Biochemist: The starting design is a 91-residue minibinder against a DUF4476 domain-containing protein from Methylobacterium.

Target sequence: MAHYIKVVDGVVAVEQGGPDHLSKEEICGADAMQFVKAPPAVQAGFVQQSDGSFAPPPPPPAVANPTITSKADLFRRCTDQEAEAIEAALAAQPVRKRRLFETAQYISSDDPDFADLRAAAVKMFGADRAGELLAAS

Starting binder: SEEEVREFLNALFFIATADEDEDEEELLSRNRSPEARRGARRALERLRRFFRKRGVDVKGPAALAEEYSKYMESLPPERRLAGLAREILAD

A model of the two together, with the target as the first chain:
């Protein structure tokens, strides 16, 4: 198995492989000039070292997984009064944001499109209650 | 009245979406409904009056929402939302 890589800005951007009897051009296509042969262990995302070798990138910092809440469960958890307040707030949002909320089946805690509504819910309902409403489901 | 409480709570949630540097006119302009804008203006007036009597004189809608949130969090859960809205509207 022949193995080729395309390096962009010191990082392996693309890897291609194929049977040894195929030419580099047959494996990589019209873009073959930008590919070089590499050991099979070199993968996309590897970083070129000062000695010319490639190493895996450092692990990313630990990041907490986002909380995913189904919109159906959000409204199942609400009292009628809470649901009415949410509905009224959505009606007051710009059309694009309202449509994004209406069409979403899930709400992710790291979604920037809903960050202000999430913060508003904390202010409106309190941190504990907002956390209950938006808990993973 | 219960209708006033409902209208206040609905307006309050909208007010709670205010950006930190957004003044009242900027916040209200985001809402196309003249009825909703009037309701939010009334809610802001009631919040200002309520907190001014309690020694808090803040300017913007985001600051008012923050003061509301702090006061509400000091209450037991059963007194929040409708109960607190009645307290504010009675003032």
């Amino acid at each position: 198995m022949a193995h080729y890589i395309k390096v962009v800005d010191g990082v392996v951007a693309v890897e291609q492989g194929g049977p040894d009897h195929l030419s580099k051009e047959e494996i990589c296509g019209a873009d073959a000039m930008q590919f070089v042969k590499a050991p099979p262990a070199v993968q996309a995302g590897f970083v070129q070292q000062s000695d010319g070798s490639f190493a895996p990138p450092p692990p990313p910092p630990a990041v907490a997984n986002p909380t995913i809440t189904s919109k159906a469960d959000l409204f199942r958890r609400c009292t009628d009064q809470e649901a009415e307040a949410i509905e009224a707030a959505l009606a007051a949002q710009p059309v694009r944001k309202r449509r994004l909320f209406e069409t979403a089946q899930y709400i992710s805690s790291d979604d920037p499109d809903f960050a202000d509504l999430r913060a508003a819910a904390v202010k409106m309902f309190g941190a504990d209650r907002a956390g209950e409403l938006l808990a993973a489901s | 009245s219960e209708e006033e409480v409902r209208e206040f709570l609905n307006a309050l949630f909208f007010i709670a979406t205010a950006d930190e540097d957004e003044d009242e006119e900027e916040l209200l302009s985001r809402n196309r409904s003249p009825e909703a804008r009037r309701g939010a203006r009334r809610a802001l007036e009631r919040l200002r009056r309520f907190f001014r009597k309690r020694g808090v004189d803040v300017k913007g809608p985001a600051a008012l929402a923050e003061e509301y949130s702090k006061y509400m969090e000091s209450l037991p859960p059963e007194r929040r939302l409708a109960g607190l809205a009645r307290e504010i509207l009675a003032d």

How does it sit?

Structural biologist: All structures and outcomes here are computed, with nothing measured at the bench. The binder's helix 1 lies against two helical stretches of the target, placing F13 among the target's A85, I86, A89, A120, A121, M124 and F125. Binder helix 4 and the following loop meet the target around K123 to A127. Each trial edits the best design so far, which we call the template.

Biochemist: What does L12->I do in the binder?

Structural biologist: It comes out far behind in the prediction. L12, in helix 1, rests against the target's M124; with isoleucine, the binder has no reliable placement. Branching next to the backbone may suit this helical position poorly.

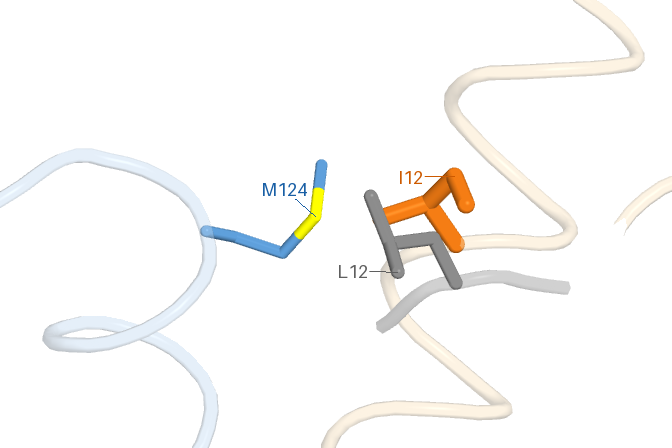
L12->I beside target M124, with the old side chain gray, the new one orange and target residues blue. Each close-up shows one of several predicted models, with close polar atoms joined by dashes; the discussion ignores those that don't recur across predictions.

Biochemist: And F13->R/A16->V?

Structural biologist: The pair is strongly disfavored by the calculation, and the docking becomes uncertain. Arginine brings charge to F13's nonpolar patch, while valine adds bulk where A16 meets the target's A120 and K123. Either could be responsible.

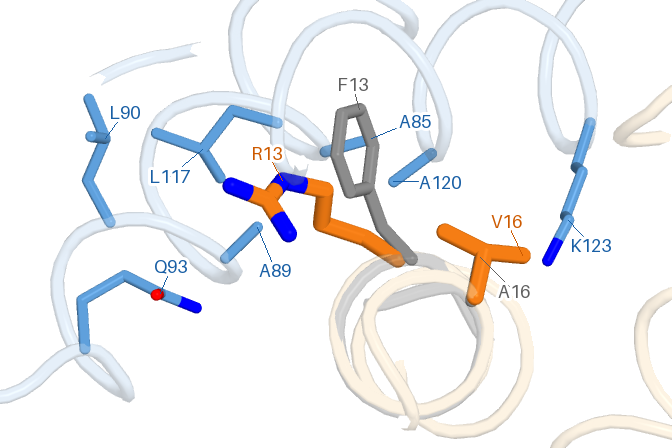
F13->R/A16->V overlaid on the template's pose, near target A85, A89, A120 and K123.

Biochemist: What about F13->Y/A82->G?

Structural biologist: The predicted effect is strongly negative, with no dependable binding mode. Tyrosine's hydroxyl may be costly to bury. The binder's A82 only grazes the target's Q81, but glycine could loosen helix 5, so the causes can't be separated.

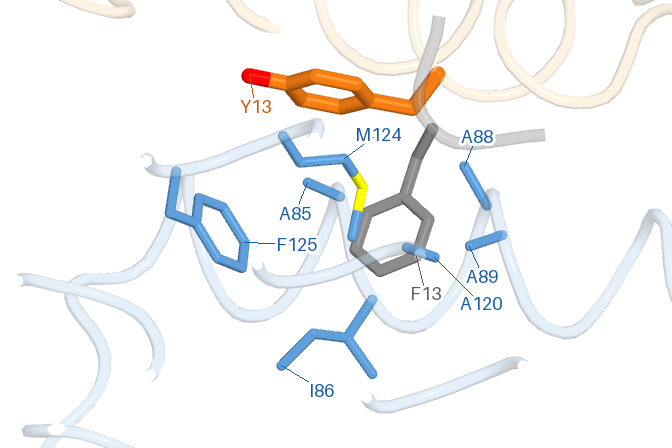
F13->Y among target A85, I86, A89, M124 and F125.

Biochemist: How does F13->R/N31->V fare?

Structural biologist: It falls far behind in the prediction. The binder's loop residue N31 originally touches the target's A92, but the variant can't be placed with confidence. Arginine in a hydrophobic site is a plausible cause, though valine's share is unknown.

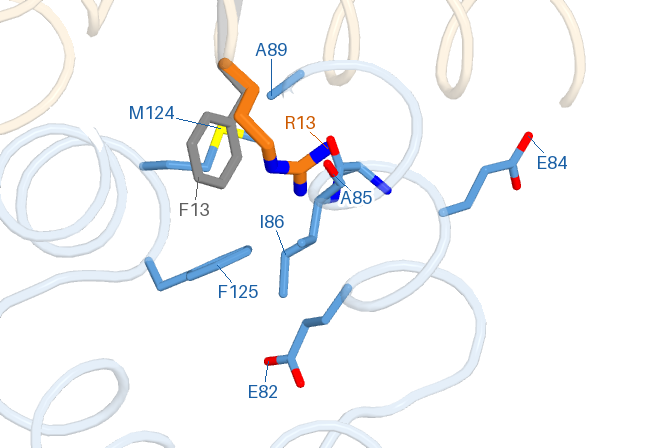
F13->R superimposed on the template's pose, with target E82, E84, I86 and F125.

Biochemist: What happens with R80->K?

Structural biologist: It is computed to be unfavorable. R80, in the binder's loop after helix 4, brushes the target's F125 and G126, whereas lysine makes no consistent contact. The charge is unchanged, so arginine's reach or broad tip may matter.

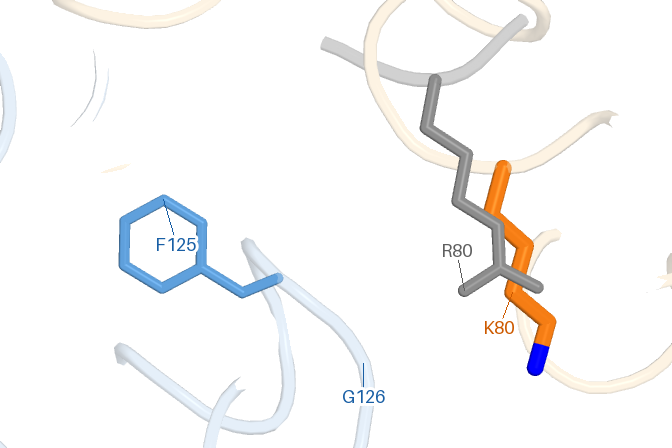
R80->K beside target F125 and G126.

Biochemist: And L9->F/R80->Q?

Structural biologist: The modelled interface deteriorates sharply, leaving no trustworthy arrangement. L9 in helix 1 fits against the target's Q81 and M124, where a rigid ring might be too bulky. Replacing R80 could contribute too.

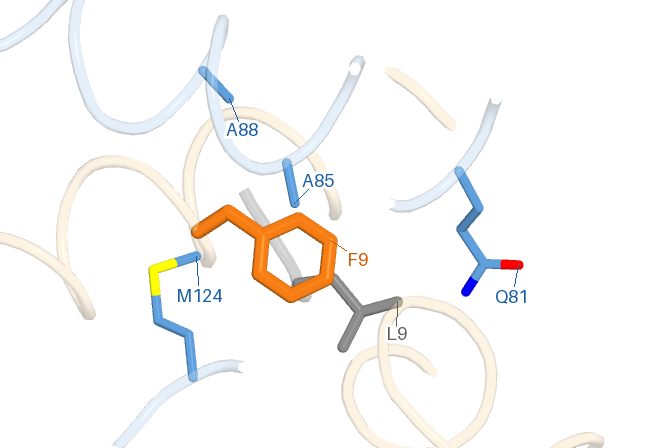
L9->F near target Q81, A85, A88 and M124.

Biochemist: What does R80->M give?

Structural biologist: A large negative predicted effect. Methionine keeps a long side chain but drops the charge, and the binder's position becomes unclear. R80's light contacts don't explain so large a change.

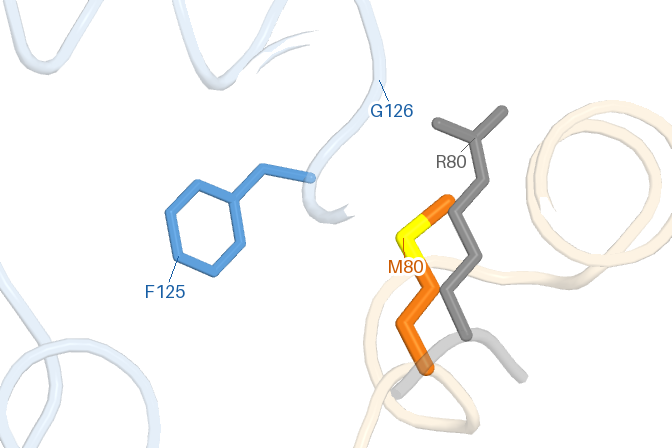
R80->M next to target F125 and G126.

Biochemist: How about L81->D?

Structural biologist: The calculation strongly disfavors it and finds no convincing complex. This binder loop leucine lies against the target's E82 and F125. Short, charged aspartate would probably cover the ring poorly while sitting near another acid.

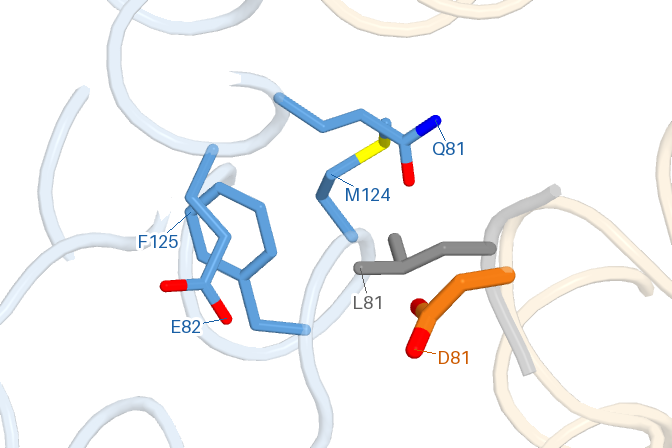
L81->D overlaid on the template's pose, near target Q81, E82, M124 and F125.

Biochemist: And F13->Q?

Structural biologist: It is computed to be highly unfavorable, with the docking unresolved. This edit isolates binder position 13, and suggests that even an uncharged polar group suits the target's hydrophobic patch badly.

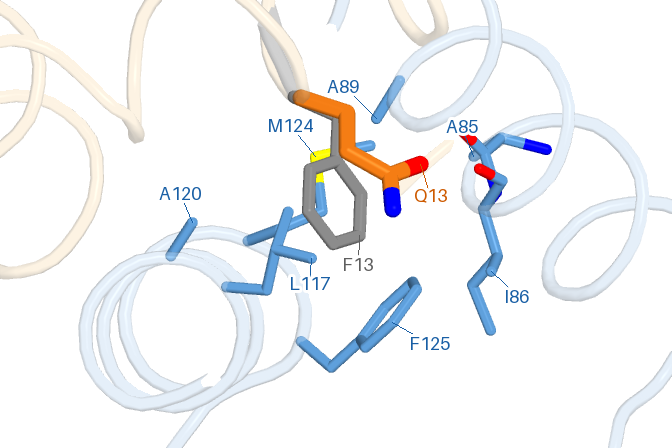
F13->Q superimposed on the template's pose, among target I86, A89, A120, M124 and F125.

Biochemist: What comes of F14->I?

Structural biologist: It comes out behind in the prediction. F14 in helix 1 covers the target's A92, and the variant has no secure placement. Isoleucine may lack the ring's reach or fit the helix less comfortably.

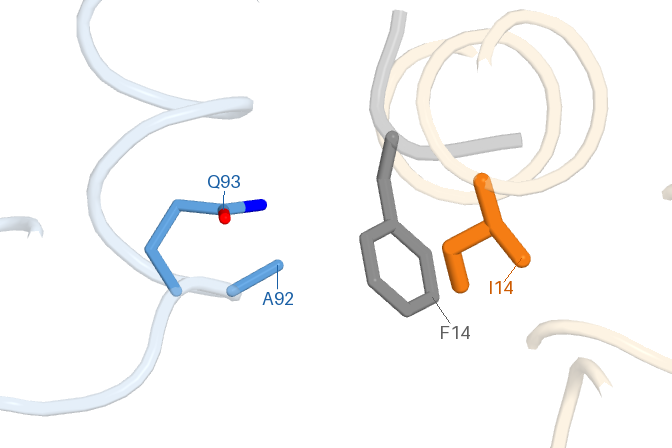
F14->I beside target A92 and Q93.

Biochemist: What about R6->Q/F13->R?

Structural biologist: The predicted effect is heavily negative, and no clear binding mode remains. Glutamine removes the charge behind R6's salt bridge from helix 1 to the target's E84, while arginine again replaces the central ring. Both could hurt.

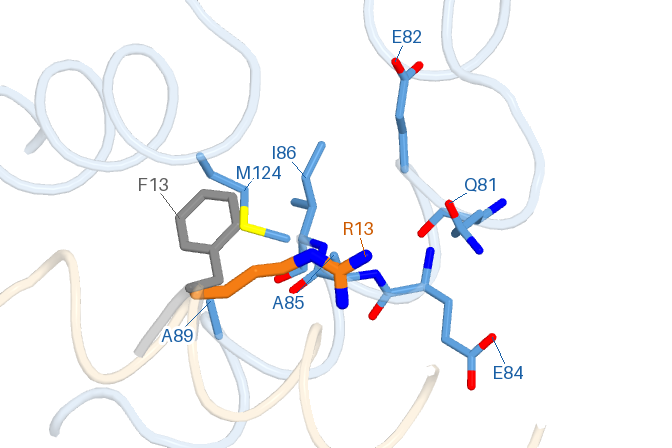
F13->R overlaid on the template's pose, near target E84, A85, I86 and M124.

Biochemist: How does R6->K/E73->Q compare?

Structural biologist: The modelled interface deteriorates. Lysine preserves the salt bridge to the target's E84. In binder helix 4, Q73 still touches the target's G126 but lacks E73's hydrogen bond to the A127 backbone. That loss is a reasonable suspect, though the edits came together.

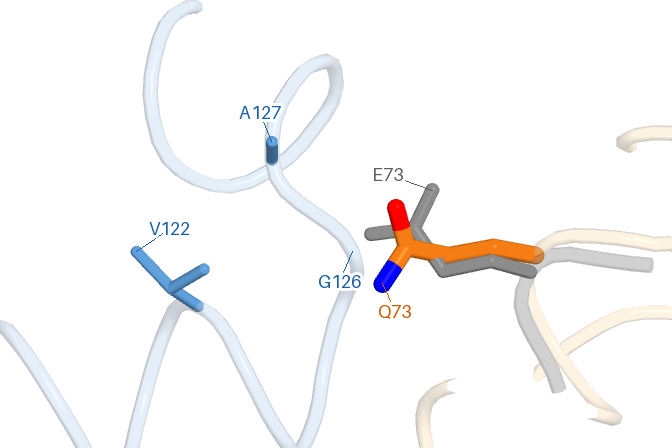
E73->Q near target V122, G126 and A127.

Biochemist: And T17->S?

Structural biologist: It lands far behind in the prediction, without a reliable pose. T17 in helix 1 only skims the target's Q93, L117 and A120, so the contacts leave it unclear why one methyl group matters this much.

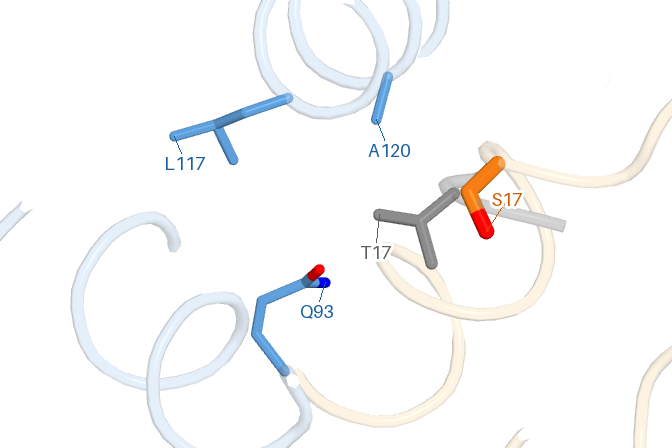
T17->S beside target Q93, L117 and A120.

Biochemist: What does F13->M do?

Structural biologist: It is strongly favored by the calculation and becomes the template. M13 meets the same target residues as the ring did: A85, I86, A89, A120, A121, M124 and F125. A flexible, nonpolar chain may settle among them with less strain. The binder's R32 also comes near the target's R98, a pairing of like charges that hardly explains the gain.

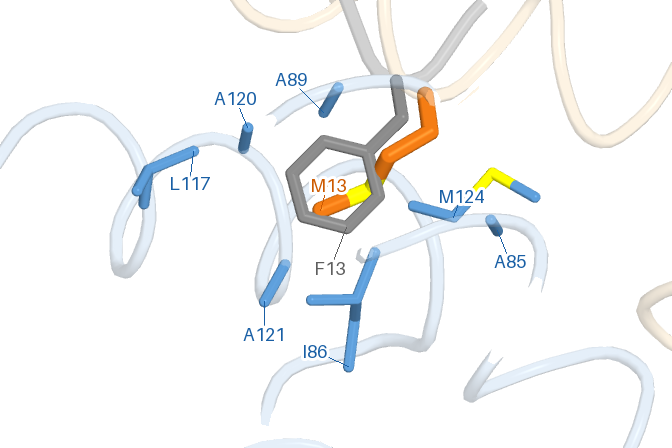
F13->M among target A85, I86, A89, A120, A121 and M124.

Biochemist: With M13 in place, what about L9->Y/F14->L?

Structural biologist: That is computed to be very unfavorable, and the binder's placement turns doubtful. Tyrosine may crowd the target's Q81 and M124, as phenylalanine might have, while leucine may cover its A92 less well. Neither edit is isolated.

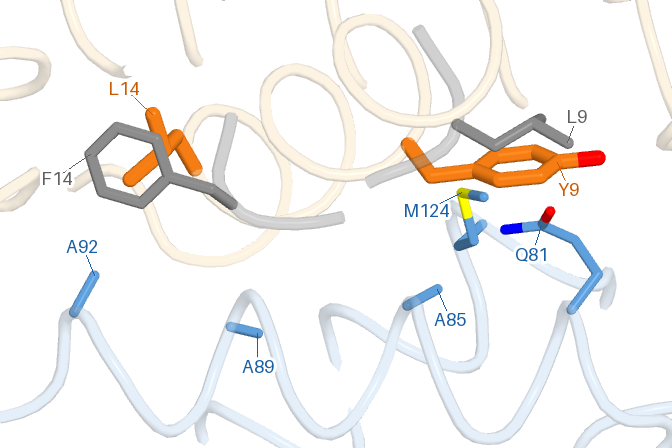
L9->Y/F14->L superimposed on the template's pose, near target Q81, A92 and M124.

Biochemist: And E73->D?

Structural biologist: The modelled interface deteriorates greatly. Aspartate only brushes the target's G126 and A127, losing the backbone hydrogen bond. The binder's M72 shifts from target G126 to M124, and its R32 leaves target R98. Together with the glutamine variant, this suggests the bond needs both glutamate's length and its carboxylate.

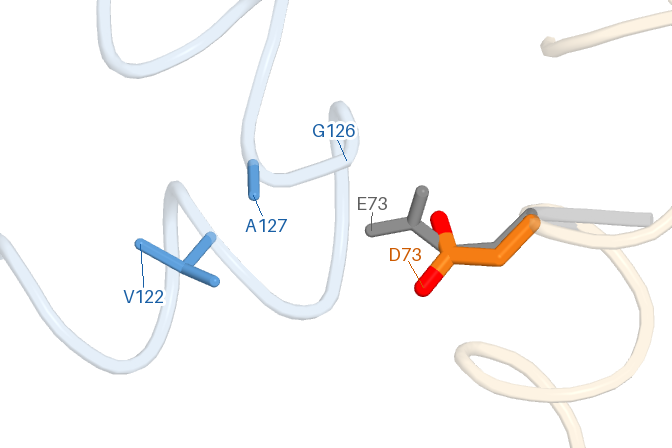
E73->D near target V122, G126 and A127.

Biochemist: How does R30->F/E66->D fare?

Structural biologist: It comes out far behind in the prediction. In helix 4, D66 retains E66's salt bridge to the target's K123. In helix 2, F30 loses R30's faint contact with the target's A92. The binder's N31 also leaves A92, its R32 moves from target R98, and its L81 gains target M124. The region after helix 2 may be disturbed, but neither edit can be singled out.

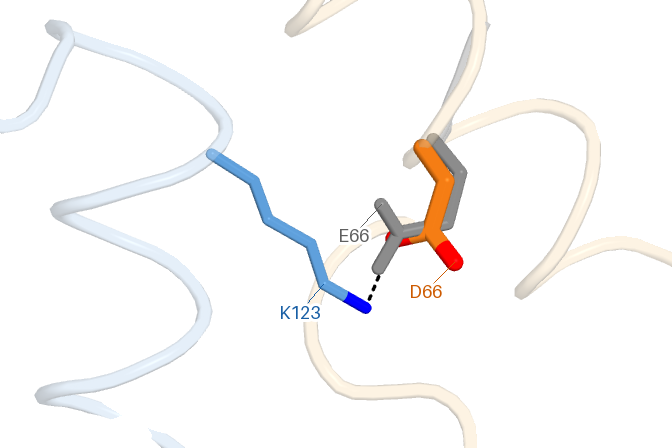
E66->D beside target K123.

Biochemist: What happens with L12->F/L81->E?

Structural biologist: The predicted effect is positive, and both edits join the template. F12 keeps the contact with the target's M124, perhaps covering it more broadly. E81 still lies against the target's E82 and F125 despite the neighboring negative charge; its extra methylene may allow packing that aspartate couldn't provide. The binder's E73 stops packing against target G126. Either edit, or both, could supply the gain.

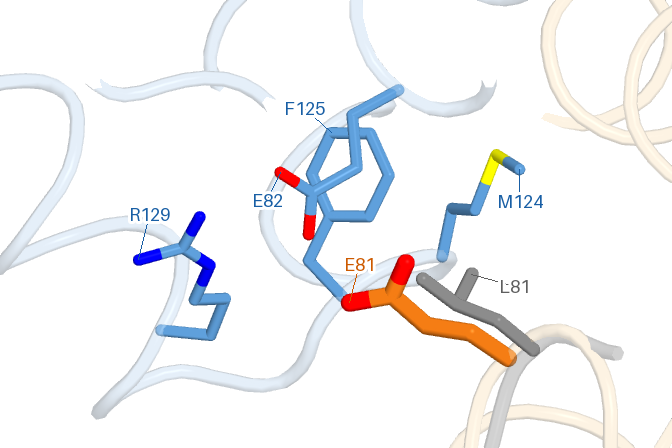
L81->E near target E82, M124, F125 and R129.

Biochemist: Which design is best overall?

Structural biologist: The one carrying L12->F/F13->M/L81->E. It comes out far ahead of the start in the prediction, with a confidently modelled interface.

Final binder: SEEEVREFLNAFMFIATADEDEDEEELLSRNRSPEARRGARRALERLRRFFRKRGVDVKGPAALAEEYSKYMESLPPERREAGLAREILAD

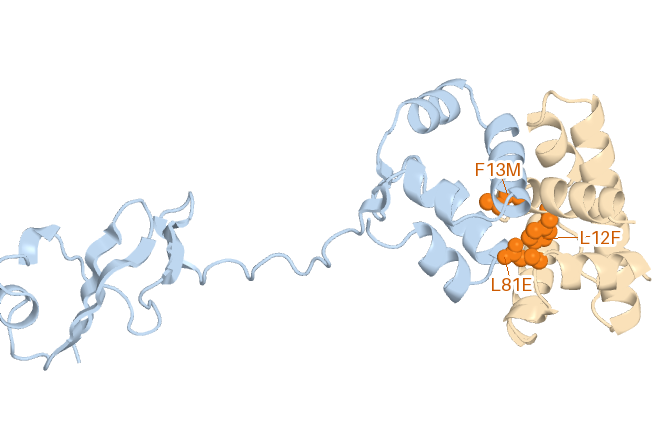
The whole final complex, with the target pale blue, the binder pale orange and the side chains from L12->F/F13->M/L81->E as orange spheres.

Biochemist: So what does this target want from a binder?

Structural biologist: The predictions favor a nonpolar face on helix 1, centered on methionine at position 13 against the target's A85, I86, A89, A120, A121 and M124. Around it, the binder's L9 and F12 cover target M124, its F14 covers A92, and its small A16 sits against A120 and K123.

At the edges, the favored design has salt bridges from binder R6 to target E84 and from binder E66 to target K123, plus a glutamate at 73 that reaches the target's A127 backbone. It keeps the binder's T17 and R80, and a side chain at 81 long enough to lie against target F125.

The predictions argue against polar or charged residues at 13, isoleucine at 12 or 14, and aspartate at 73 or 81. Aromatics at 9 also look risky, though they appear only alongside other edits. Even conservative swaps can be costly in these models, so length and shape deserve as much attention as charge.